The surface of the target that the binder covers is mostly the face of a β-sheet. Its middle is nonpolar, built from tryptophan, methionine, valine and other water-avoiding side chains. Charged residues lie along one side, and loops with exposed backbone and a few polar groups lie along another. The target is a DUF1934 domain-containing protein from Alicyclobacillus, and the binder is a nanobody, a single antibody domain that makes contact chiefly through three loops, CDR1, CDR2 and CDR3. All the structures here, and every gain or loss in binding, are computer predictions, not laboratory results.

Target sequence: MFWLSDNEHNRQAQTCGLSWERYTEGSGDAEVERIPAAVWRQRGRAHYVSYEEPVSDKTGDVRTTLKIEADALTWIRHGLVTWTHTFRAGEEHTSRMLVGGQAMEITTSTKRLEIDVTGHGGRVFMEYDMIMGGDPQRIRLTLRFEQGECHEAHE

Starting binder sequence: EVQLAESGGGLVEPGGSLRLSCAASGRTEGVPIMGWGRQAPGKQRELVATINDDGRTNYVDSVKGRFTISRDNAKNTVYLQMNSLKPEDTAVYYCNAFTFRSSMRFGLSWGQGTQVTVSS

Co-folded model of the target and the binder:
Amino acid sequence: MFWLSDNEHNRQAQTCGLSWERYTEGSGDAEVERIPAAVWRQRGRAHYVSYEEPVSDKTGDVRTTLKIEADALTWIRHGLVTWTHTFRAGEEHTSRMLVGGQAMEITTSTKRLEIDVTGHGGRVFMEYDMIMGGDPQRIRLTLRFEQGECHEAHE
Amino acid sequence: EVQLAESGGGLVEPGGSLRLSCAASGRTEGVPIMGWGRQAPGKQRELVATINDDGRTNYVDSVKGRFTISRDNAKNTVYLQMNSLKPEDTAVYYCNAFTFRSSMRFGLSWGQGTQVTVSS
């Protein structure tokens, strides 16, 4: 009974700032990205951070939700891209990404996953290999979000 | 980034045909999926046809059997052959491209659009 468990520990949705730092092994530089208006909520023991994807088309055709649990990060995309993919340390996971009726198979092997969530925000670090029809690529990714009363520009 | 330029729109009578073209330029390496979307007045933009880099196609039901998508990878060009056009096909047609990177980053690019009008 999924939805009954989700109703036990609810937190009202709040605006948060979200930032990414991504490093692809063999790359010279990290990629940094900021999303100033994500929405953070809690349902049970899971935390959900949602935002519109910052793609080149500003219409926001894809919405992403990050489901953060004690030992897992689940990446959920809806819209013109549909995808659900779960990361857990020591696990290999395969999922299908759908774009306009076309499927792409994505396989990851998660080497490290570190999750720290407090009342004020959270940090997720992960290190994984991605396999997408070629040689694996090693990625290190750090996600940070911080609860604010809609005042992300302060500091 | 991928730049997309559409052409081939126009005014046509019901039952007529048009062929749309979309030239891709700029950063075109590793574009696994290209397609065509459309937006009618007052409606949300929708994908109507897609093609992947090995030639597999997909269509929404409303255009199956009437529209054909094709791709010339050497020219970085995608085409939409539209036959048996109906008034409900009236829309701005947009080319699109999808890219995906191992860092969980993707790109979803749309062109500027070309008008197709089907009226008697």

Both chains are numbered sequentially from the first residue shown. In the starting complex, the binder's CDR3 does most of the work. Its F98 and F100 lie on a nonpolar patch that includes the target's M97, while its M104 sits among the target's W75, W83 and F87. Beside them, the binder's S102 and S103 meet the target's Q137 and R22, and its R105 forms a salt bridge with the target's E33. From CDR2, T50 hydrogen-bonds to the target's G100 backbone and to Q102. From CDR1, P32 and I33 reach the target's M104. This starting binder is the first parent sequence.

The first design combines N58Q in CDR2 with S103Y in CDR3. It ranks level with the parent sequence, which stays in place. N58 rests on the target's G101, and Q58 makes only slight contact there. S103 lies against the target's R22, whereas Y103 turns to M130 and M132. The aromatic ring probably gains nonpolar contact about equal to what is lost, since P32 and I33 also let go of the target's M104.

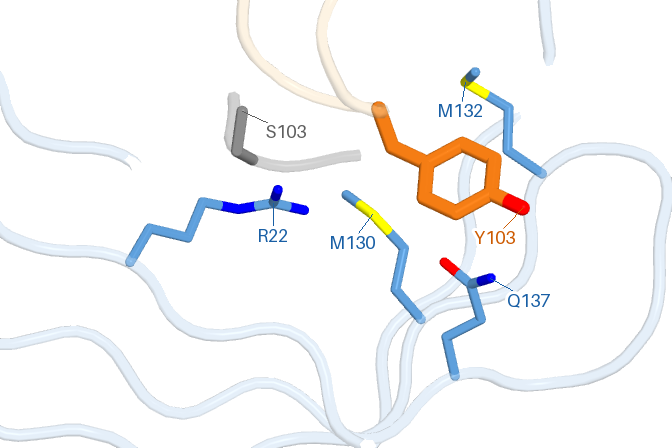
Close-up of S103Y on the parent binder laid onto the new pose, with the old side chain gray, the new one orange and the target's R22, M130, M132 and Q137 blue. Dashes in these pictures mark polar contacts in a single prediction; some don't hold up in repeat predictions, and the text doesn't count them.

The next design pairs T50Q in CDR2 with L108R near the end of CDR3. It ranks far lower, and neither replacement is kept. In the parent sequence T50 bonds to G100 and Q102 of the target, and L108 rests on the target's L80. With both changed, the model no longer places the binder reliably, so the new contacts cannot be read and the contacts do not show which replacement is responsible.

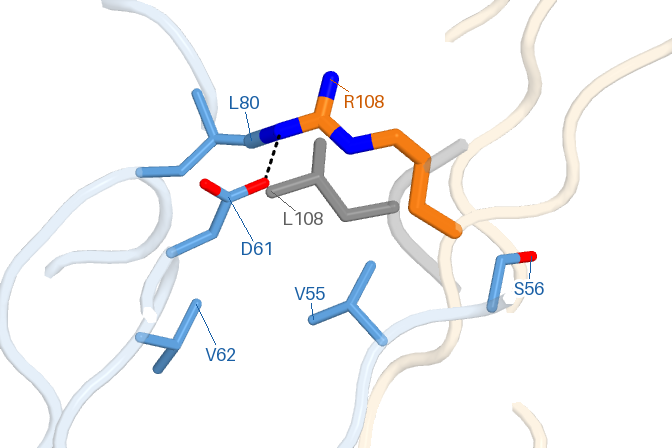
Close-up of L108R, with the target's V55, S56, D61, V62 and L80.

P32I in CDR1 and T50K in CDR2 come together next. Predicted affinity decreases, and the parent sequence is unchanged. I32 still touches the target's M104, as P32 does. K50 keeps the hydrogen bond to the G100 backbone but gives up the one to Q102, along with its packing against G100. A long, charged side chain probably suits this spot less well than a small polar one, although P32I may share the blame.

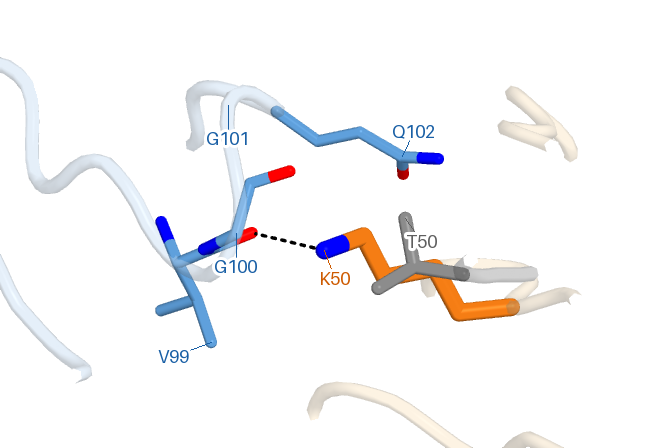
Close-up of T50K, with the target's V99, G100, G101 and Q102.

Another design brings L108R back, this time beside S102Y, both in CDR3. It ranks about the same as the parent sequence, which stands. S102 hydrogen-bonds to the target's Q137. Y102 loses that bond but spreads over M130, M132, Q137 and I139, and the backbone hydrogen bond to Y128 survives. R108 still lies against L80 and adds contact with V55. The tyrosine seems to exchange a polar contact for nonpolar ones. Since L108R is tolerated here, suspicion for the earlier large drop shifts toward T50Q, without proving it.

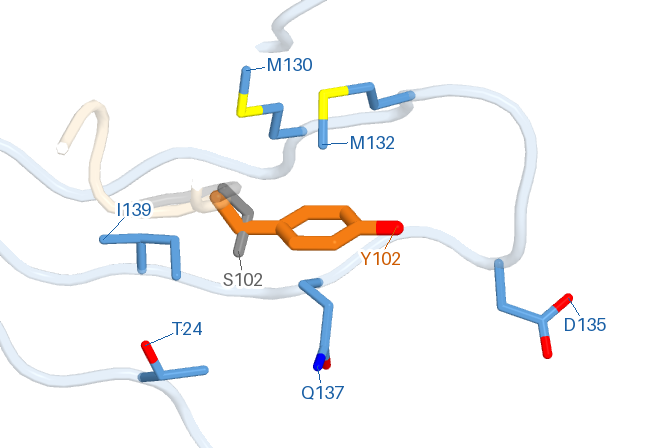
Close-up of S102Y, with the target's T24, M130, M132, D135, Q137 and I139.

N52K in CDR2 is then joined with F98L in CDR3. The pair is expected to reduce affinity, and the parent sequence remains. N52 has little to do with the target, while K52 lies along Q102. F98 covers the target's V81, M97 and V99, but L98 keeps only V99. The smaller, non-aromatic side chain probably leaves nonpolar surface uncovered, though N52K cannot be ruled out as a cause.

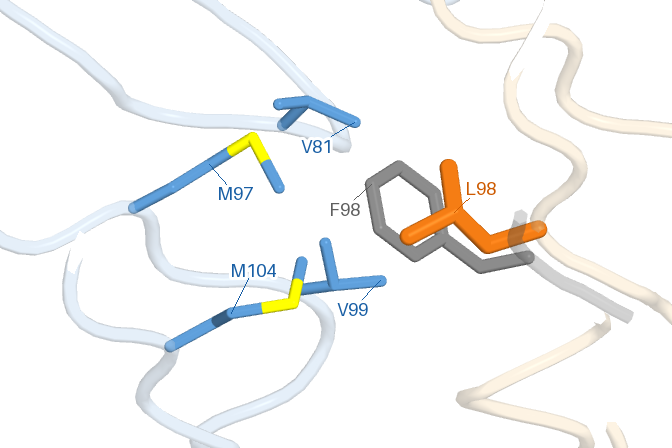
Close-up of F98L, with the target's V81, M97, V99 and M104.

Two CDR3 aromatics change at once in F98V and F100L. This design ranks lower than the parent sequence and is set aside. V98, like L98 before it, retains only V99 of the target. F100 touches W83, M97, I106, M130 and M132, whereas L100 is left with the target's M104. Losing two aromatic rings over a nonpolar patch is a likely reason, but the design does not show how much each one matters.

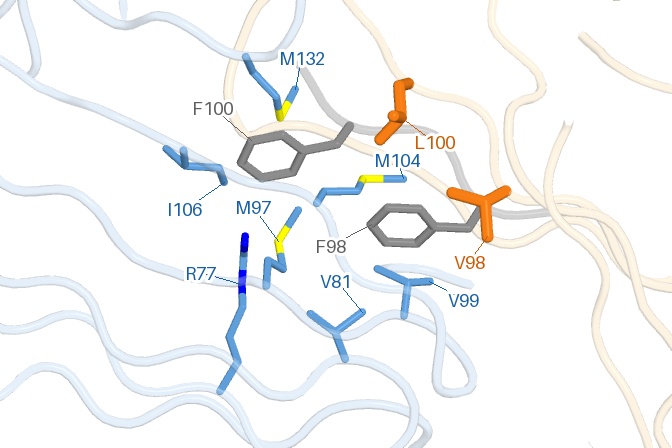
Close-up of F98V and F100L, with the target's R77, V81, M97, V99, M104, I106 and M132.

The following design carries T50W in CDR2 and F106M in CDR3. Predicted affinity decreases sharply, and the parent sequence stays. T50 is the small residue bonded to G100 and Q102, and F106 rests on the target's V62 and V81. The model again gives no dependable placement, so the contacts cannot explain the result. Tryptophan may simply be too large for position 50, but F106M was changed at the same time.

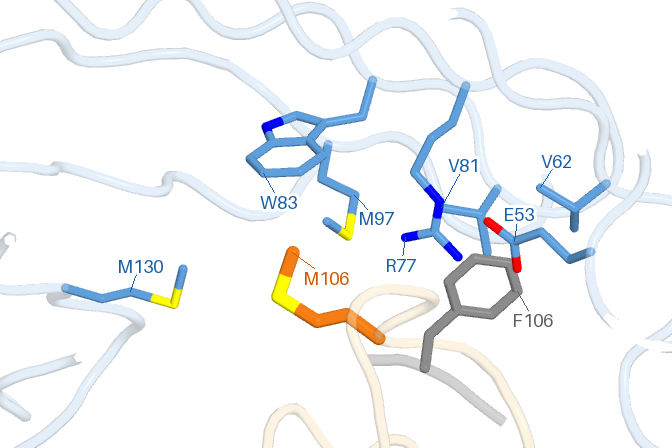
Close-up of F106M, with the target's E53, V62, R77, V81, W83, M97 and M130.

F98W and G107R, both in CDR3, are tried together. The design ranks higher, and both replacements are carried forward into a new parent sequence. W98 gives up M97 but lies across the target's L80, V81, V99 and G100. G107 had no steady contact, while R107 forms a salt bridge with the target's D57 and rests on S56. A larger aromatic surface and an added charge pair could each help, and this design cannot separate them.

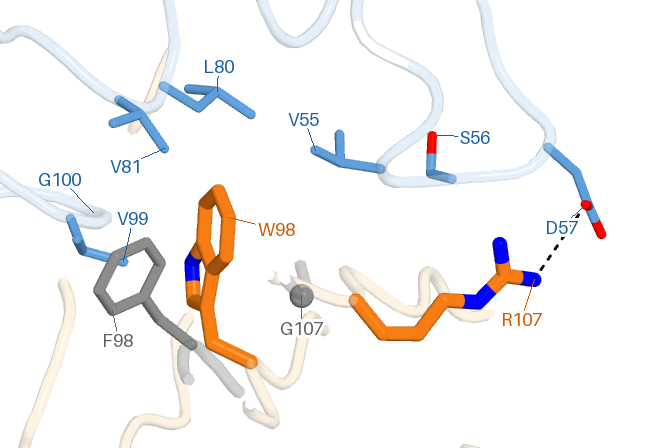
Close-up of F98W and G107R, with the target's V55, S56, D57, L80, V81, V99 and G100.

In CDR1, P32F is paired with I33L. Predicted affinity increases, and both replacements join the parent sequence. P32 had no steady contact in that parent, but F32 now covers the target's M97, V99 and M104. L33 touches V99 and Q102, just as I33 did. The new aromatic contact is the likelier source of the gain, although I33L was not tested apart from it.

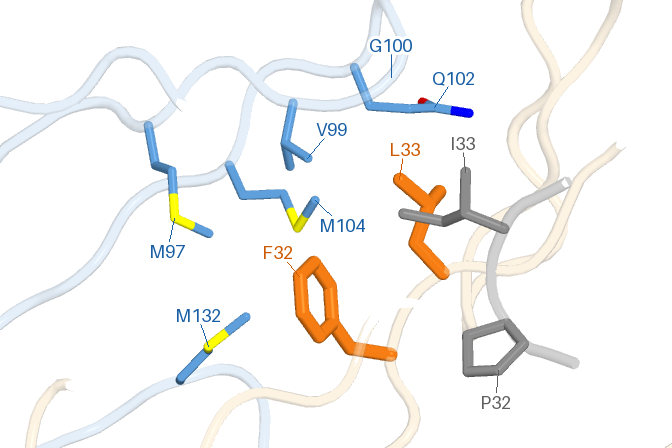
Close-up of P32F and I33L, with the target's M97, V99, G100, Q102, M104 and M132.

L33R in CDR1 comes with N58S in CDR2. The design ranks far lower, and the parent sequence is kept. R33 holds on to V99 and Q102 and even adds hydrogen bonds to the V99 backbone and to Q102. Elsewhere, T50 loses its contacts with G100, F32 leaves M97, and S58 has only faint contact with the target. A positive charge set against nonpolar V99 probably costs more than the new bonds return, though N58S may contribute.

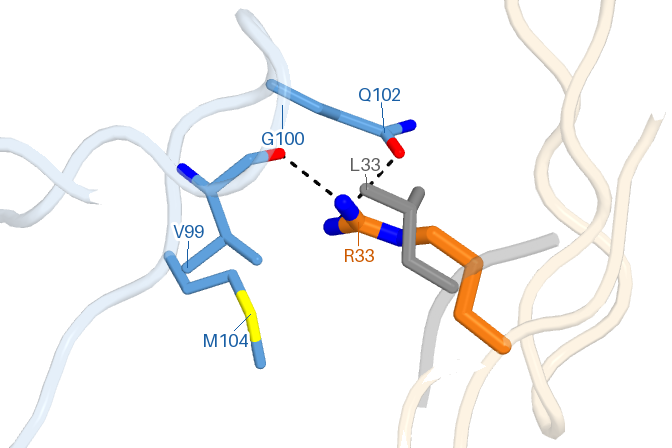
Close-up of L33R, with the target's V99, G100, Q102 and M104.

T50S in CDR2 accompanies S102Y in CDR3. Predicted affinity is essentially unchanged, so the parent sequence stays as it is. S50 keeps both hydrogen bonds, to the G100 backbone and to Q102, and loses only the packing against G100. Y102 keeps its backbone bond to Y128 and its contact with Q137 and I139, but drops the side-chain hydrogen bond to Q137 and the contact with M130. Serine probably passes because it is small and polar like threonine.

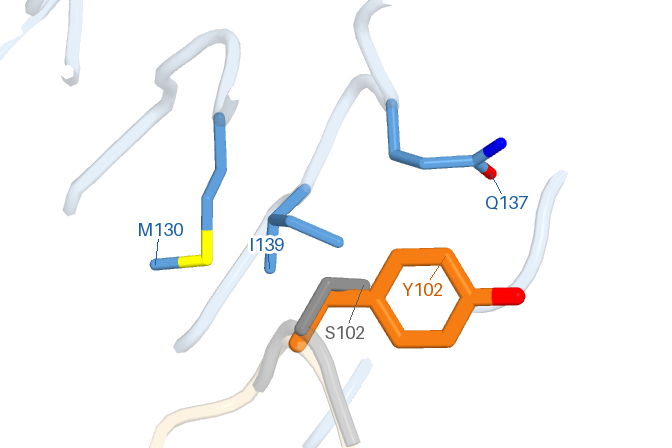
Close-up of S102Y, with the target's M130, Q137 and I139.

The next CDR3 pair is S103V and R107K. It ranks on a par with the parent sequence, which does not change. S103 hydrogen-bonds to the target's R22, whereas V103 goes in among W75, W83 and F87, a setting that suits its nonpolar side chain. R107 has by now settled into a salt bridge with the target's E33 and a hydrogen bond to the P54 backbone. K107 makes neither, despite having the same charge. The nonpolar gain may offset these losses.

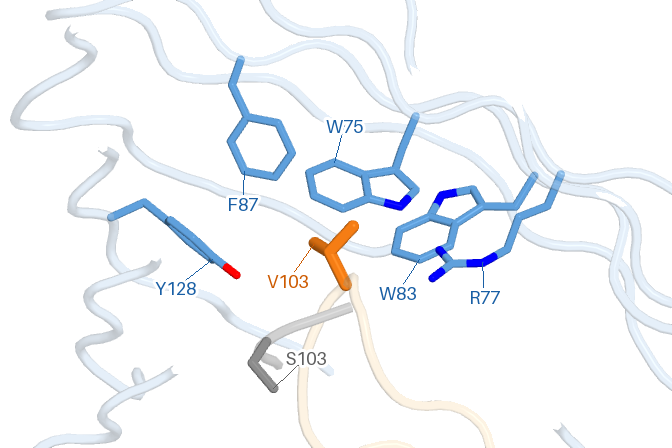
Close-up of S103V, with the parent binder laid onto the new pose and the target's W75, R77, W83, F87 and Y128.

F100Y and S102G, again in CDR3, come next. The design is expected to leave affinity about where it was, and the parent sequence stands. Y100 keeps M130 and M132 of the target but leaves W83. G102 has no side chain, so the hydrogen bond to Q137 and most of the contact with M130 and I139 disappear. Tyrosine is still aromatic, which may be why it serves at position 100. The contacts do not fully explain why the loss at position 102 costs so little.

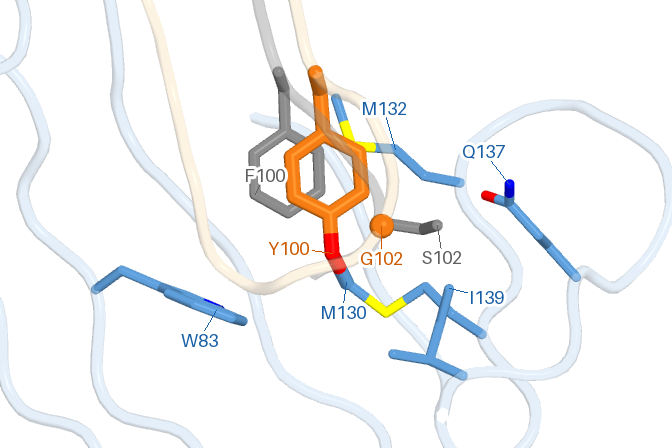
Close-up of F100Y and S102G, with the target's W83, M130, M132, Q137 and I139.

S103V returns, now beside M104V. The ranking is much the same as the parent sequence's, and neither replacement is kept. V103 again sits among W75, W83 and F87, where the binder's M104 lies in the parent sequence, while V104 meets W20, W75 and L141. Two nonpolar side chains still cover this nonpolar region, which may balance the lost bond between S103 and R22.

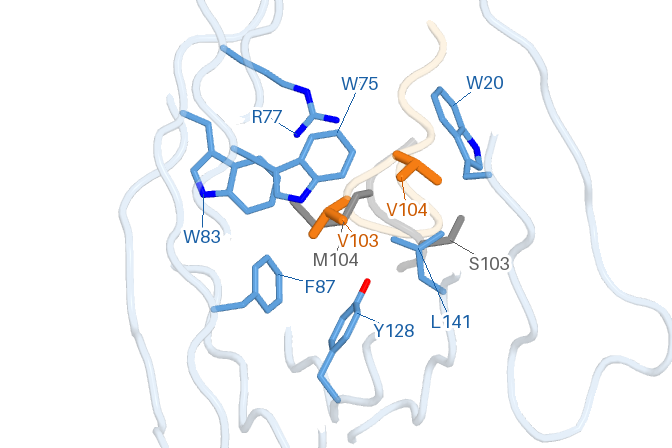
Close-up of S103V and M104V, with the target's W20, W75, R77, W83, F87, Y128 and L141.

T50S is tried once more, this time with S103D. The design ranks higher, and both replacements enter the parent sequence. S50 again keeps its two hydrogen bonds. S103 had a hydrogen bond to R22, and D103 forms a salt bridge with it, touches W20 and makes a backbone hydrogen bond there, despite lying near the like-charged E31. Pairing a negative side chain with a positive one is a plausible reason for the gain. T50S changed little beside S102Y, which points to S103D without settling the matter.

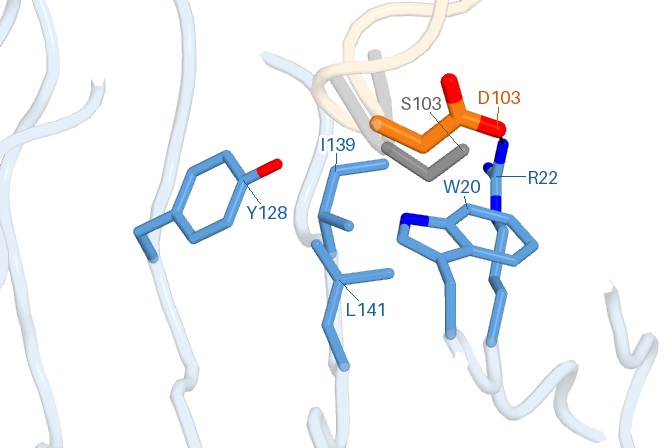
Close-up of S103D, with the target's W20, R22, Y128, I139 and L141.

F106L and R107G are changed together in CDR3. Predicted affinity holds steady, and the parent sequence is retained. F106 lies on the target's R77, V81, W83 and M97, and L106 keeps all but M97. G107 loses the salt bridge with E33 and the bond to the P54 backbone. The binder's R101, however, picks up a salt bridge with E33, which may make up for part of that loss.

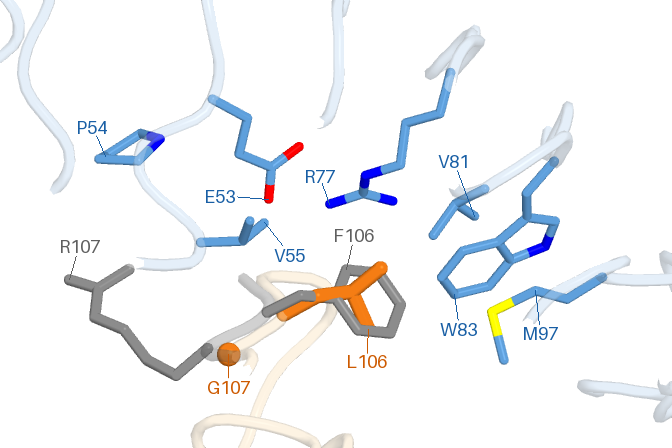
Close-up of F106L and R107G, with the target's E53, P54, V55, R77, V81, W83 and M97.

The best design overall is therefore the parent sequence that carries P32F, I33L, T50S, F98W, S103D and G107R. It is predicted to rank far above the starting binder.

Final binder sequence: EVQLAESGGGLVEPGGSLRLSCAASGRTEGVFLMGWGRQAPGKQRELVASINDDGRTNYVDSVKGRFTISRDNAKNTVYLQMNSLKPEDTAVYYCNAWTFRSDMRFRLSWGQGTQVTVSS

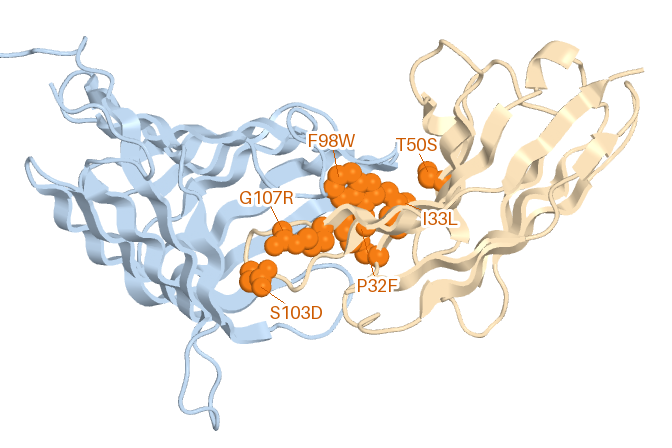
The whole final complex, with the target pale blue, the binder pale orange and the side chains that differ from the start shown as orange spheres.

Taken together, the predictions favor a binder that lays broad nonpolar side chains over the middle of this surface and places charge only where the target offers an opposite charge. At position 98 they favor a large aromatic: tryptophan appears in a better design, leucine and valine in worse ones. Phenylalanine at 32 and an aromatic at 100 fit the same pattern, and tyrosine can stand in at 100. Position 33 calls for a nonpolar residue, and arginine there is best avoided. Nonpolar side chains also suit 104 and 106, where valine and leucine respectively are tolerated.

Position 50 wants a small residue with a hydroxyl group, serine or threonine, that can bond to the target's G100 backbone and Q102. Glutamine, lysine and tryptophan all appear there in designs that rank lower. At 103, aspartate is favored opposite the target's R22, although tyrosine and valine hold level. Position 102 is forgiving, accepting serine, tyrosine or glycine. Arginine at 107 arrived with a gain, yet lysine and glycine later did about as well in its place, so its own value is uncertain. Since the replacements were always made in pairs, each of these preferences is a well-supported guess, not an isolated effect.